# Minibinder changes against a DUF4376 domain: W43I, R39K, L47W, Y40F and others

The target is a DUF4376 domain-containing protein, and the binder is a 66-residue minibinder of three helices. Each chain is numbered from its first residue.

Target sequence: MRVYFKKSNLKEYVIWPVPTNTKDYYQVEVDSESDLYGKTAVKTKNGIVLVEPAPTSYHKWSGTEWIISPEQQAIKKNEEIAIMRERINALRDEKSAGGVFVEQLGKWFDSDDKAQKKLLGLKATMDLIGTEMTVDWTCADNTDFEGFGKAHLTAVIAAILQAENHNHTIARQHKAALEQAENPLEYDYLAGWTKNYEDFLNEQNEKLSLP

Starting binder sequence: VENSLYKYYRKREAGGSSSDEDDLEEEFDDEDDRELVARYRIWKKALGLNDEEFLEFLEAASRRRR

Predicted complex (target, then binder):
Amino acid sequence: MRVYFKKSNLKEYVIWPVPTNTKDYYQVEVDSESDLYGKTAVKTKNGIVLVEPAPTSYHKWSGTEWIISPEQQAIKKNEEIAIMRERINALRDEKSAGGVFVEQLGKWFDSDDKAQKKLLGLKATMDLIGTEMTVDWTCADNTDFEGFGKAHLTAVIAAILQAENHNHTIARQHKAALEQAENPLEYDYLAGWTKNYEDFLNEQNEKLSLP
Amino acid sequence: VENSLYKYYRKREAGGSSSDEDDLEEEFDDEDDRELVARYRIWKKALGLNDEEFLEFLEAASRRRR
């Protein structure tokens, strides 16, 4: 049976009815319609041939095999870099929002957006009521810090903001190094971050439990 | 490694007079740094600090860790 593959796009074909303008098509004989199933048409020296589809969307037919052209390699690399930049940002945010240790207080405190909003609201309440207002503030381990006042709030927010700034700096460094990486998806971005509360708990468990 | 926010405040001190808050957002290569600076502005205002006092506030916490 005869199949008409469109010259402008080999993915488009007609079997019936026969196209009125056949010069816009390559004509290919096949044994049956099932010969087209799971195959794609490509141009070779010997005419149009049915082959397995491209392994990836980056591959283009060279005339003899599927290859990734220099143009497609650049596109692929830029897409990989974009993926890795998002992973770096996600880890930055995880490290920043996962709690801070405040040495002055000897406790871990929540550092996510919700915690910062609550700290800001507490600061505003302290300003309205006046000096020496205190509350019981829940630490990252779910214990209360009793007598939590303005000086304690100041120490906590300083630690939160500094950890965020450090992690943004580390993320920028990783993104700069990523741009120079030969294999973006293999770039190791795990170093340099602040420790969060989960990191602390994992370290404690490793010291106590695992062979 | 130089702190991203420290670069911004140093630039404002050296360059003088940009009073336009929108210029800050345009000076960062990464939109997430703009978000960080926006949070810093909120807290600087809430703490009642000027730019120099706020930088000293952040640096004092850093020095205690060393």

The binder sits against several target helices. The middle of the target's surface is greasy, with Leu119, Leu120, Ile157, Ala158 and Leu161. Around it lies a polar, charged rim that includes Arg92, Glu164, Asn165, His168, Thr169, Arg172 and Lys175. In the starting model, the binder's helix 2 lies over the greasy patch with Trp43 and reaches Glu164 with Arg39. Helix 3 adds Phe54, Phe57 and Leu58, while the N-terminal segment runs along Asn165 and Thr169.

All the structures here are computed, and so are the outcomes, which come from comparing a prediction model's interface scores; nothing was measured. Each mutant was built on the running best, meaning the best design up to that point.

## W43I

Trp43 is in the middle of the binder's helix 2. In the starting design its large ring system packed against the target's Leu119, Leu120, Ile157 and Leu161. This change put the much smaller isoleucine there.

The mutant is computed to be unfavorable, so Trp43 stayed. The model did not settle on a trustworthy placement for the mutant, so its contacts can't be read. A likely reason is size: isoleucine is greasy too, but it has less surface to cover four nonpolar residues.

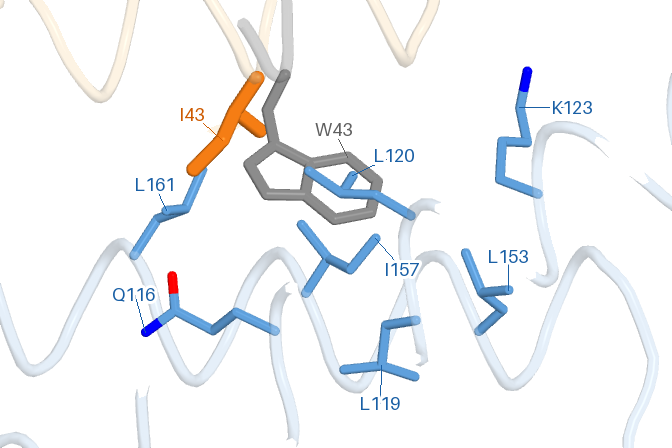
Close-up of W43I, with the old side chain in gray, the new one in orange and target residues including Leu119, Leu120, Ile157 and Leu161 in blue. Only one of the repeated predictions is pictured each time, with dashes for its possible hydrogen bonds; a bond that most other predictions lack is treated as absent in the text.

## R64Y and R65E

These two changes fall at the end of the binder's helix 3 and in the tail after it. Arg64 made slight contact with the target's Glu103 and Gln104, and Arg65 with Phe101, Glu103 and Gln162.

Predicted affinity is about unchanged, and the starting design was kept. Tyr64 still grazed Glu103, while Glu65 lightly touched Gln162 and His166. Elsewhere, the backbone hydrogen bond from the binder's Ser4 to Thr169 was lost. Contacts this thin probably had little to give up.

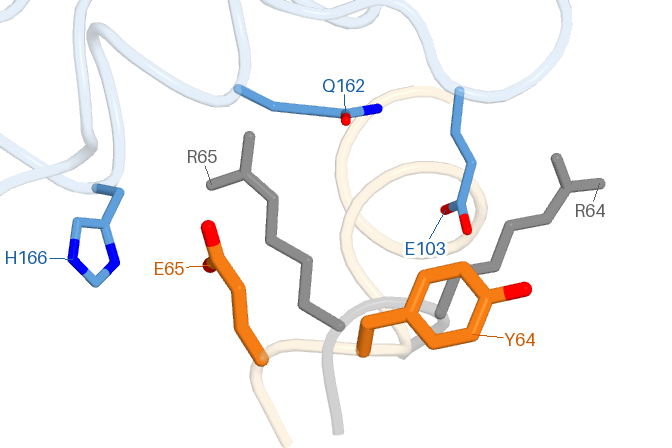
Close-up of R64Y and R65E, with the old binder laid onto the new pose and the target's Glu103, Gln162 and His166 drawn.

## R39K and A60E

Arg39, on the binder's helix 2, formed a salt bridge with the target's Glu164. Ala60, on helix 3, had no steady contact with the target. The mutant carried lysine at 39 and glutamate at 60.

This pair is computed to be favorable, and it became the running best. Lys39 kept the salt bridge to Glu164, added one to Asp113, and hydrogen-bonded to Gln116. Glu60 still touched nothing steadily. The contacts point to Lys39, whose positive charge now meets two acidic residues, but the changes were not tested apart.

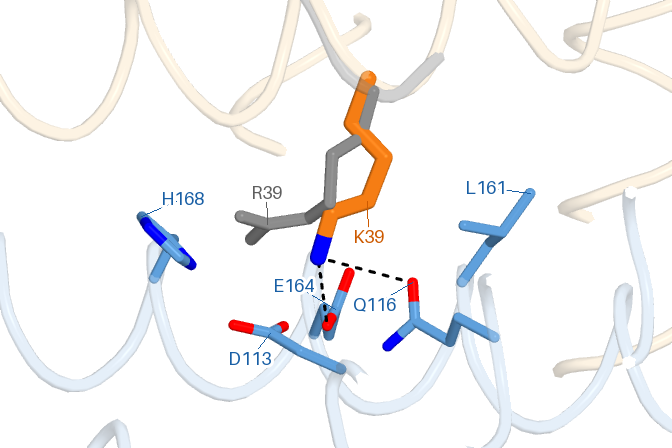
Close-up of R39K, with the target's Asp113, Gln116, Leu161, Glu164 and His168 drawn.

## K7Q and L47W

Lys7, on helix 1 of the binder, sat near the target's Arg172, a residue of like charge. Leu47, on helix 2, only brushed Lys123 and Thr154. The mutant had glutamine at 7 and tryptophan at 47.

Predicted affinity decreases by a large margin, and neither change was kept. Yet Trp47 gained contacts, packing on Lys123, Leu153, Thr154 and Ile157 and hydrogen-bonding to Thr154. Gln7 had no steady contact, and the binder's Ser62 lost its hydrogen bond to Gln162. The contacts don't explain so large a drop. One possibility is that the bulky tryptophan fits only at a cost elsewhere.

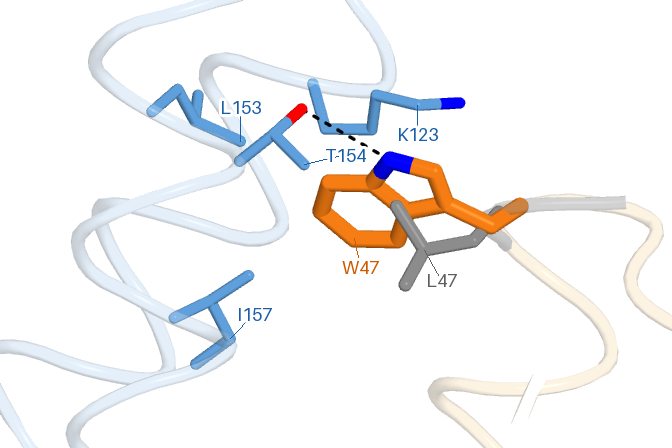
Close-up of L47W, with the target's Lys123, Leu153, Thr154 and Ile157 drawn.

## E2D

Glu2 lies in the binder's N-terminal loop, where its backbone, not its side chain, hydrogen-bonded to the target's Arg172. Aspartate keeps the negative charge on a shorter side chain.

The computed effect is neutral, and Glu2 stayed. Asp2 had no steady contact, and neighboring Val1 no longer packed on Gln173. The loop's contacts here seem to contribute little.

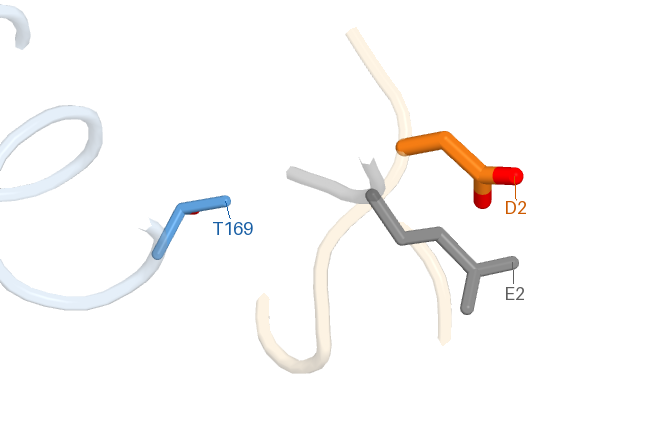
Close-up of E2D, with the target's Thr169 drawn.

## S4N and L36M

Ser4 begins the binder's helix 1. Its side chain hydrogen-bonded to Thr169, to that residue's backbone and to Arg172, and its own backbone also bonded to Thr169. Leu36, on helix 2, packed on His168. Here they became asparagine and methionine.

The mutant is predicted to bind about as well as the running best, which did not change. Asn4 only grazed Arg172, while Met36 packed on both Glu164 and His168. The binder's Tyr6 picked up contact with Asn165, but Lys39 lost its salt bridge to Asp113. Those gains and losses may roughly cancel.

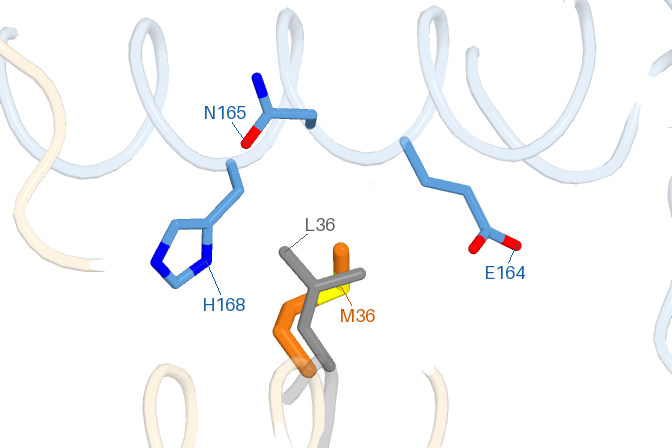
Close-up of L36M, with the target's Glu164, Asn165 and His168 drawn.

## L5M and Y40K

Leu5, on helix 1 of the binder, packed on the target's Asn165 and hydrogen-bonded to it through its backbone. Tyr40, on helix 2, packed on Leu161 and Asn165, and its side chain hydrogen-bonded to the backbone of both. Methionine replaced the first and lysine the second.

No real change in predicted affinity followed, and the running best stood. Met5 lost steady contact, while Lys40 held on to Asn165 but not Leu161. Fewer contacts with no predicted penalty is a result the model's contacts leave unexplained.

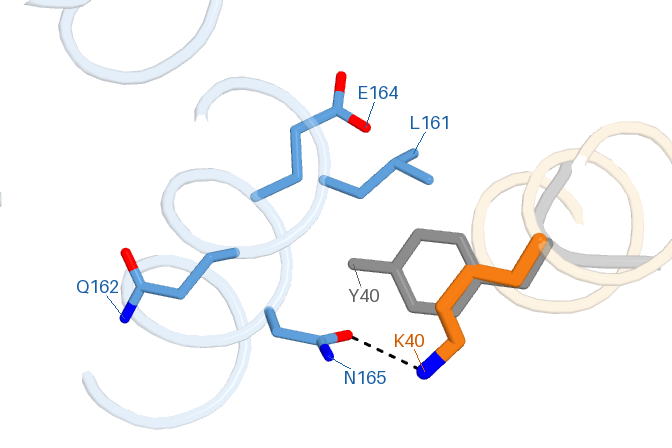
Close-up of Y40K, with the target's Leu161, Gln162, Glu164 and Asn165 drawn.

## F57D and A61S

Both positions are on the binder's helix 3. Phe57 packed on the target's Thr154 and Ala158, and Ala61 on Ala158 and Gln162. The mutant had aspartate at 57 and serine at 61.

The pair is computed to be unfavorable and was dropped. Asp57 was left with slight contact to Ala158 and Gln162, and Ser61 packed only on Gln162. Tyr40 also lost its contacts with Leu161. A small charged group is a poor substitute for an aromatic ring beside Ala158, which probably accounts for much of the loss, though A61S was not separated out.

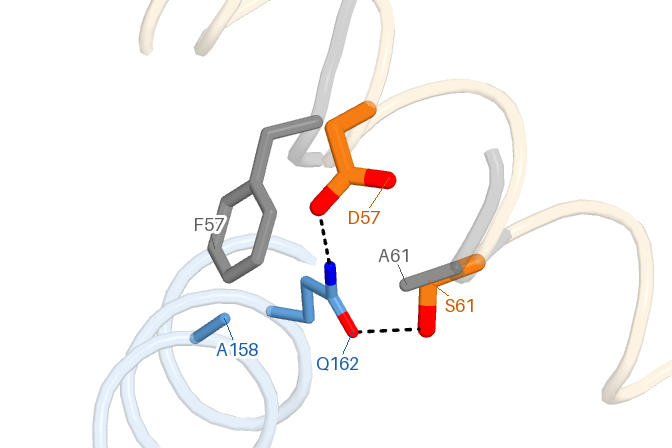
Close-up of F57D and A61S, with the old binder laid onto the new pose and the target's Ala158 and Gln162 drawn.

## S62Y and R66Q

Ser62, near the end of helix 3, packed on the target's Gln162 and hydrogen-bonded to it. Arg66, the binder's last residue, lightly touched Glu103. They were changed to tyrosine and glutamine.

Predicted affinity barely moves, so both original residues remained. Tyr62 still packed on Gln162 but without the hydrogen bond, and Gln66 had no steady contact. The larger side chain's packing may offset the lost bond.

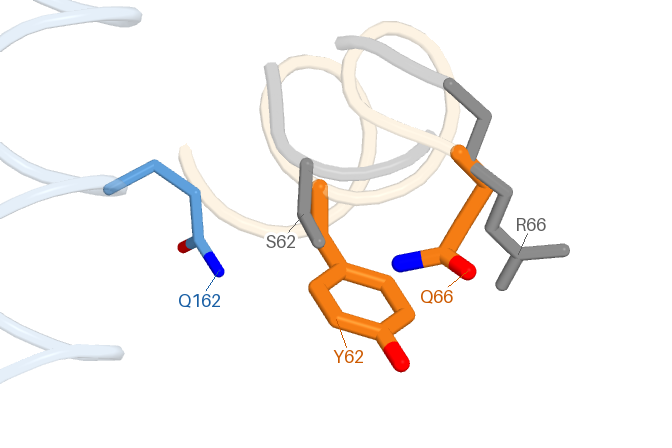
Close-up of S62Y and R66Q, with the target's Gln162 drawn.

## N3S and S4V

Asn3, in the N-terminal loop, hydrogen-bonded to the target's Asn165. Ser4 still had its hydrogen bonds to Thr169 and Arg172. This mutant put serine at 3 and valine at 4.

Predicted affinity increases, and the pair was carried forward. Ser3 kept the bond to Asn165. Val4 gave up all the hydrogen bonds of Ser4 and instead packed on His168 and Arg172. Nearby, the binder's Asp32 gained a salt bridge to Lys175 as Asp30 lost its own. Nonpolar packing may suit position 4 better than polar bonding, but the two changes were made together.

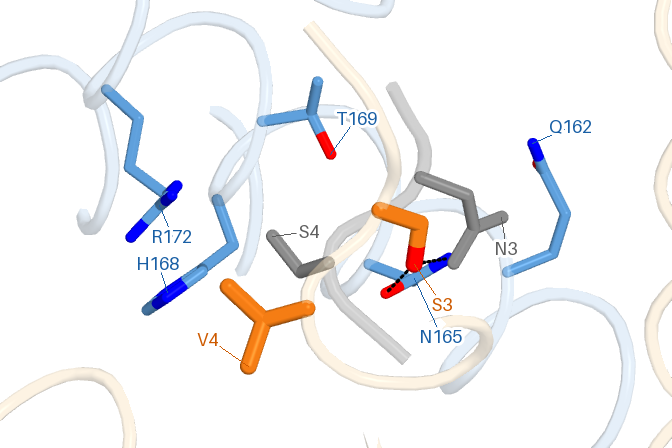
Close-up of N3S and S4V, with the target's Gln162, Asn165, His168, Thr169 and Arg172 drawn.

## L5I

Leu5 packed on the target's Asn165. Isoleucine has the same size and greasiness but branches closer to the backbone.

Alone, this change is computed to be favorable, and it joined the running best. Ile5 packed on Asn165 just as leucine had, while the binder's Ala61 and Ser62 lost their packing on Gln162. Nothing in the contacts accounts for the gain; the difference in shape may matter.

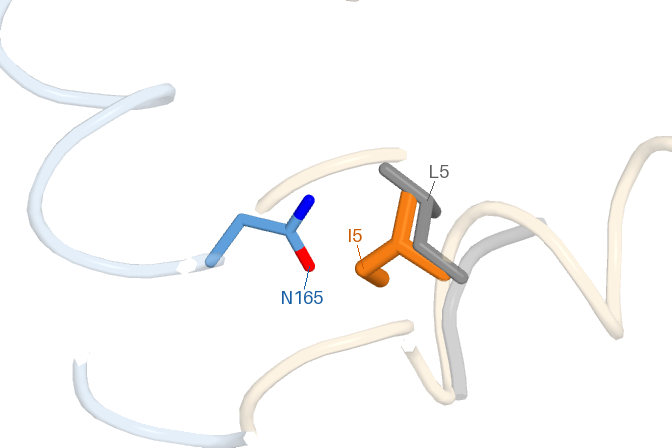
Close-up of L5I, with the target's Asn165 drawn.

## E2G and Y40F

Glu2 made slight contact with the target's Arg172. Tyr40 again packed on Leu161 and Asn165, with its side chain hydrogen-bonded to their backbones. Glycine removes the side chain at 2, and phenylalanine removes only the hydroxyl at 40.

The two together are predicted to be neutral, and the running best was unchanged. Phe40 kept the packing and lost the hydrogen bonds. The ring may therefore matter more than the hydroxyl.

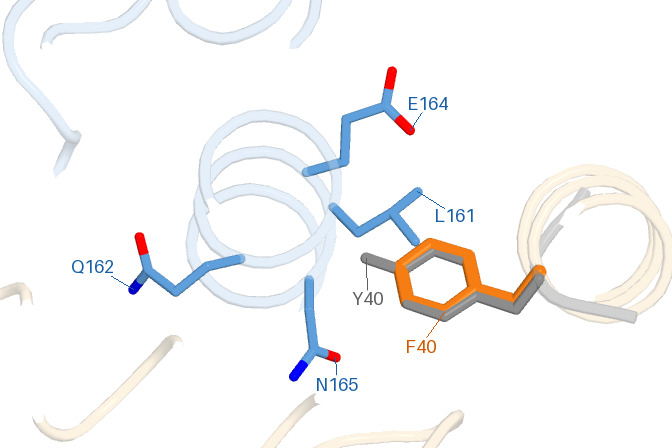
Close-up of Y40F, with the target's Leu161, Gln162, Glu164 and Asn165 drawn.

## D32W and L36F

Asp32, on helix 2, formed salt bridges with the target's Arg92 and Lys175. Leu36, one turn along, packed on His168. Both became large aromatics.

This mutant is computed to be unfavorable, so Asp32 and Leu36 stayed. Trp32 packed on Arg92 and His168, and Phe36 on Glu164, Asn165 and His168. Despite the added packing, tryptophan has no charge to pair with Arg92 and Lys175, which is the likelier cause, though L36F may have contributed.

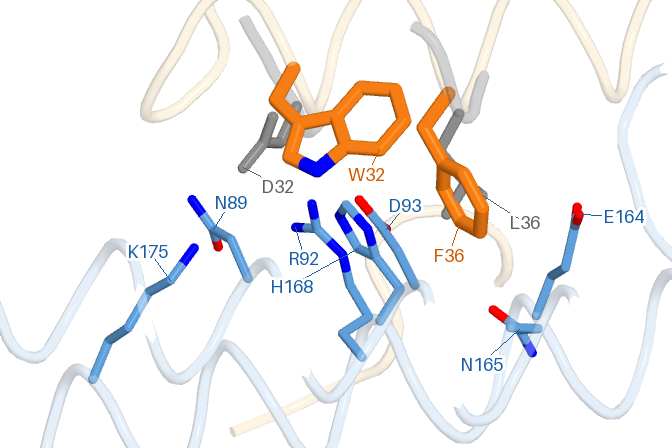
Close-up of D32W and L36F, with target residues including Arg92, Glu164, His168 and Lys175 drawn.

## Y6I

Tyr6, on the binder's helix 1, made only slight contact with the target's Asn165. Isoleucine is smaller and has no hydroxyl.

Predicted affinity stays about the same, and Tyr6 was retained. Ile6 touched Asn165 just as lightly. With so little contact before or after, a small effect is unsurprising.

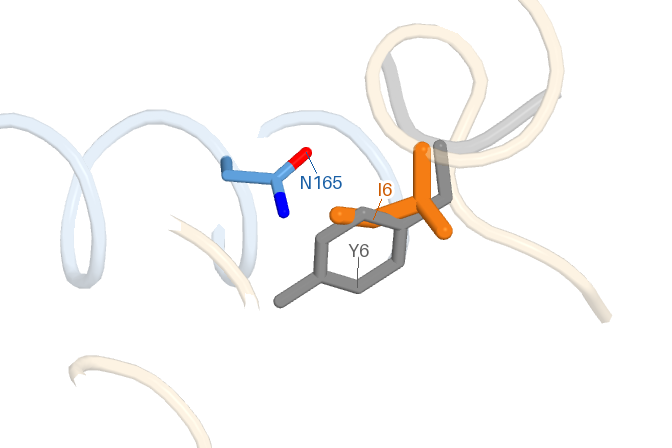
Close-up of Y6I, with the target's Asn165 drawn.

## F54G and L58F

Phe54 and Leu58 are one turn apart on helix 3, and both packed on the target's Leu161. The mutant had glycine at 54 and phenylalanine at 58.

Predicted affinity decreases sharply, and the pair was rejected. Gly54 had no steady contact, while Phe58 still packed on Leu161. Ser3 lost its hydrogen bond to Asn165, and Tyr40 its contacts with Leu161. Losing the ring at 54 is a plausible cause, and glycine also tends to loosen helices, but L58F was not tested alone.

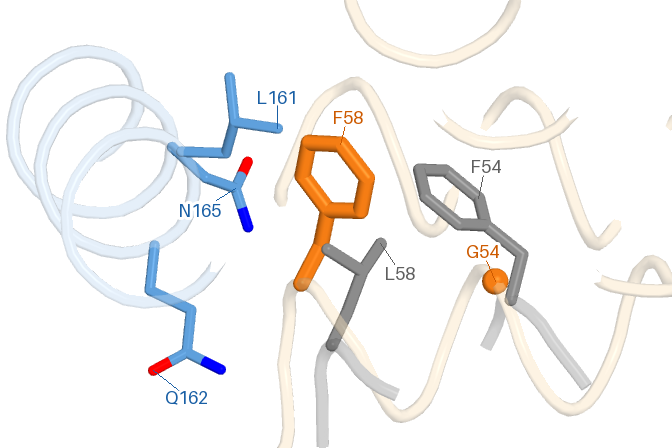
Close-up of F54G and L58F, with the target's Leu161, Gln162 and Asn165 drawn.

## V1S and Y40F

Val1, the binder's first residue, packed on the target's Gln173. Tyr40 had the same packing and hydrogen bonds as before. Serine went in at 1 and phenylalanine at 40.

The computed result is again neutral, and the running best stood. Ser1 only grazed Thr169 and Gln173, and Phe40 kept its packing without the hydrogen bonds. This agrees with the earlier mutant carrying Y40F.

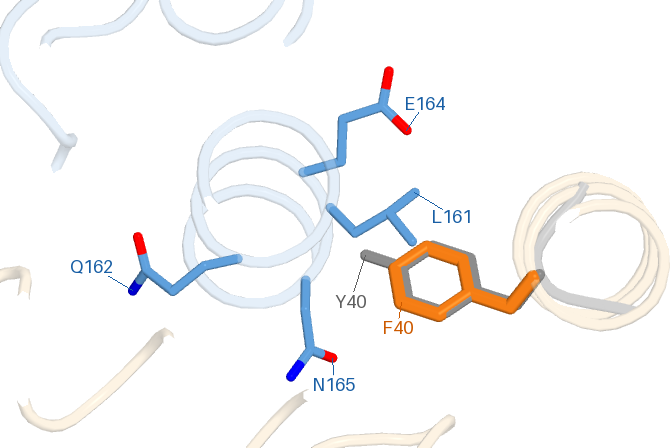
Close-up of Y40F, with the target's Leu161, Gln162, Glu164 and Asn165 drawn.

## The final design

The overall best is the L5I mutant, which carries N3S, S4V, L5I, R39K and A60E. Its predicted affinity is far better than that of the starting design, and its modelled interface is confident.

Final binder sequence: VESVIYKYYRKREAGGSSSDEDDLEEEFDDEDDRELVAKYRIWKKALGLNDEEFLEFLEEASRRRR

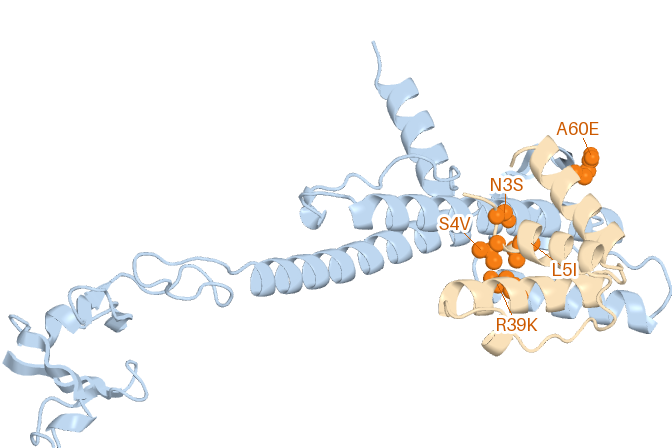
The whole final complex, with the target in pale blue, the binder in pale orange and the side chains that differ from the start as orange spheres.

## What this target wants from a binder

The predictions favor a greasy, largely aromatic core over the target's Leu119, Leu120, Ile157, Ala158 and Leu161. Trp43 is the clearest case, since even isoleucine was predicted to be worse. Phe57 and probably Phe54 belong to the same core; aspartate and glycine there came with losses, though each had a partner change.

Around that core, charge should match the target. Lysine at 39 suits Glu164 and Asp113, and an acid at 32 suits Arg92 and Lys175. At the N-terminal end, the predictions favor isoleucine at 5 and, with less certainty, valine at 4 beside serine at 3.

Position 40 looks tolerant: phenylalanine and lysine were both neutral, always with a partner change. Positions 2 and 6 and the end of helix 3 also gave little response. The things to avoid are a charge or a gap in the greasy core, an uncharged residue at 32 and, more tentatively, tryptophan at 47, where extra contacts did not bring better predicted binding.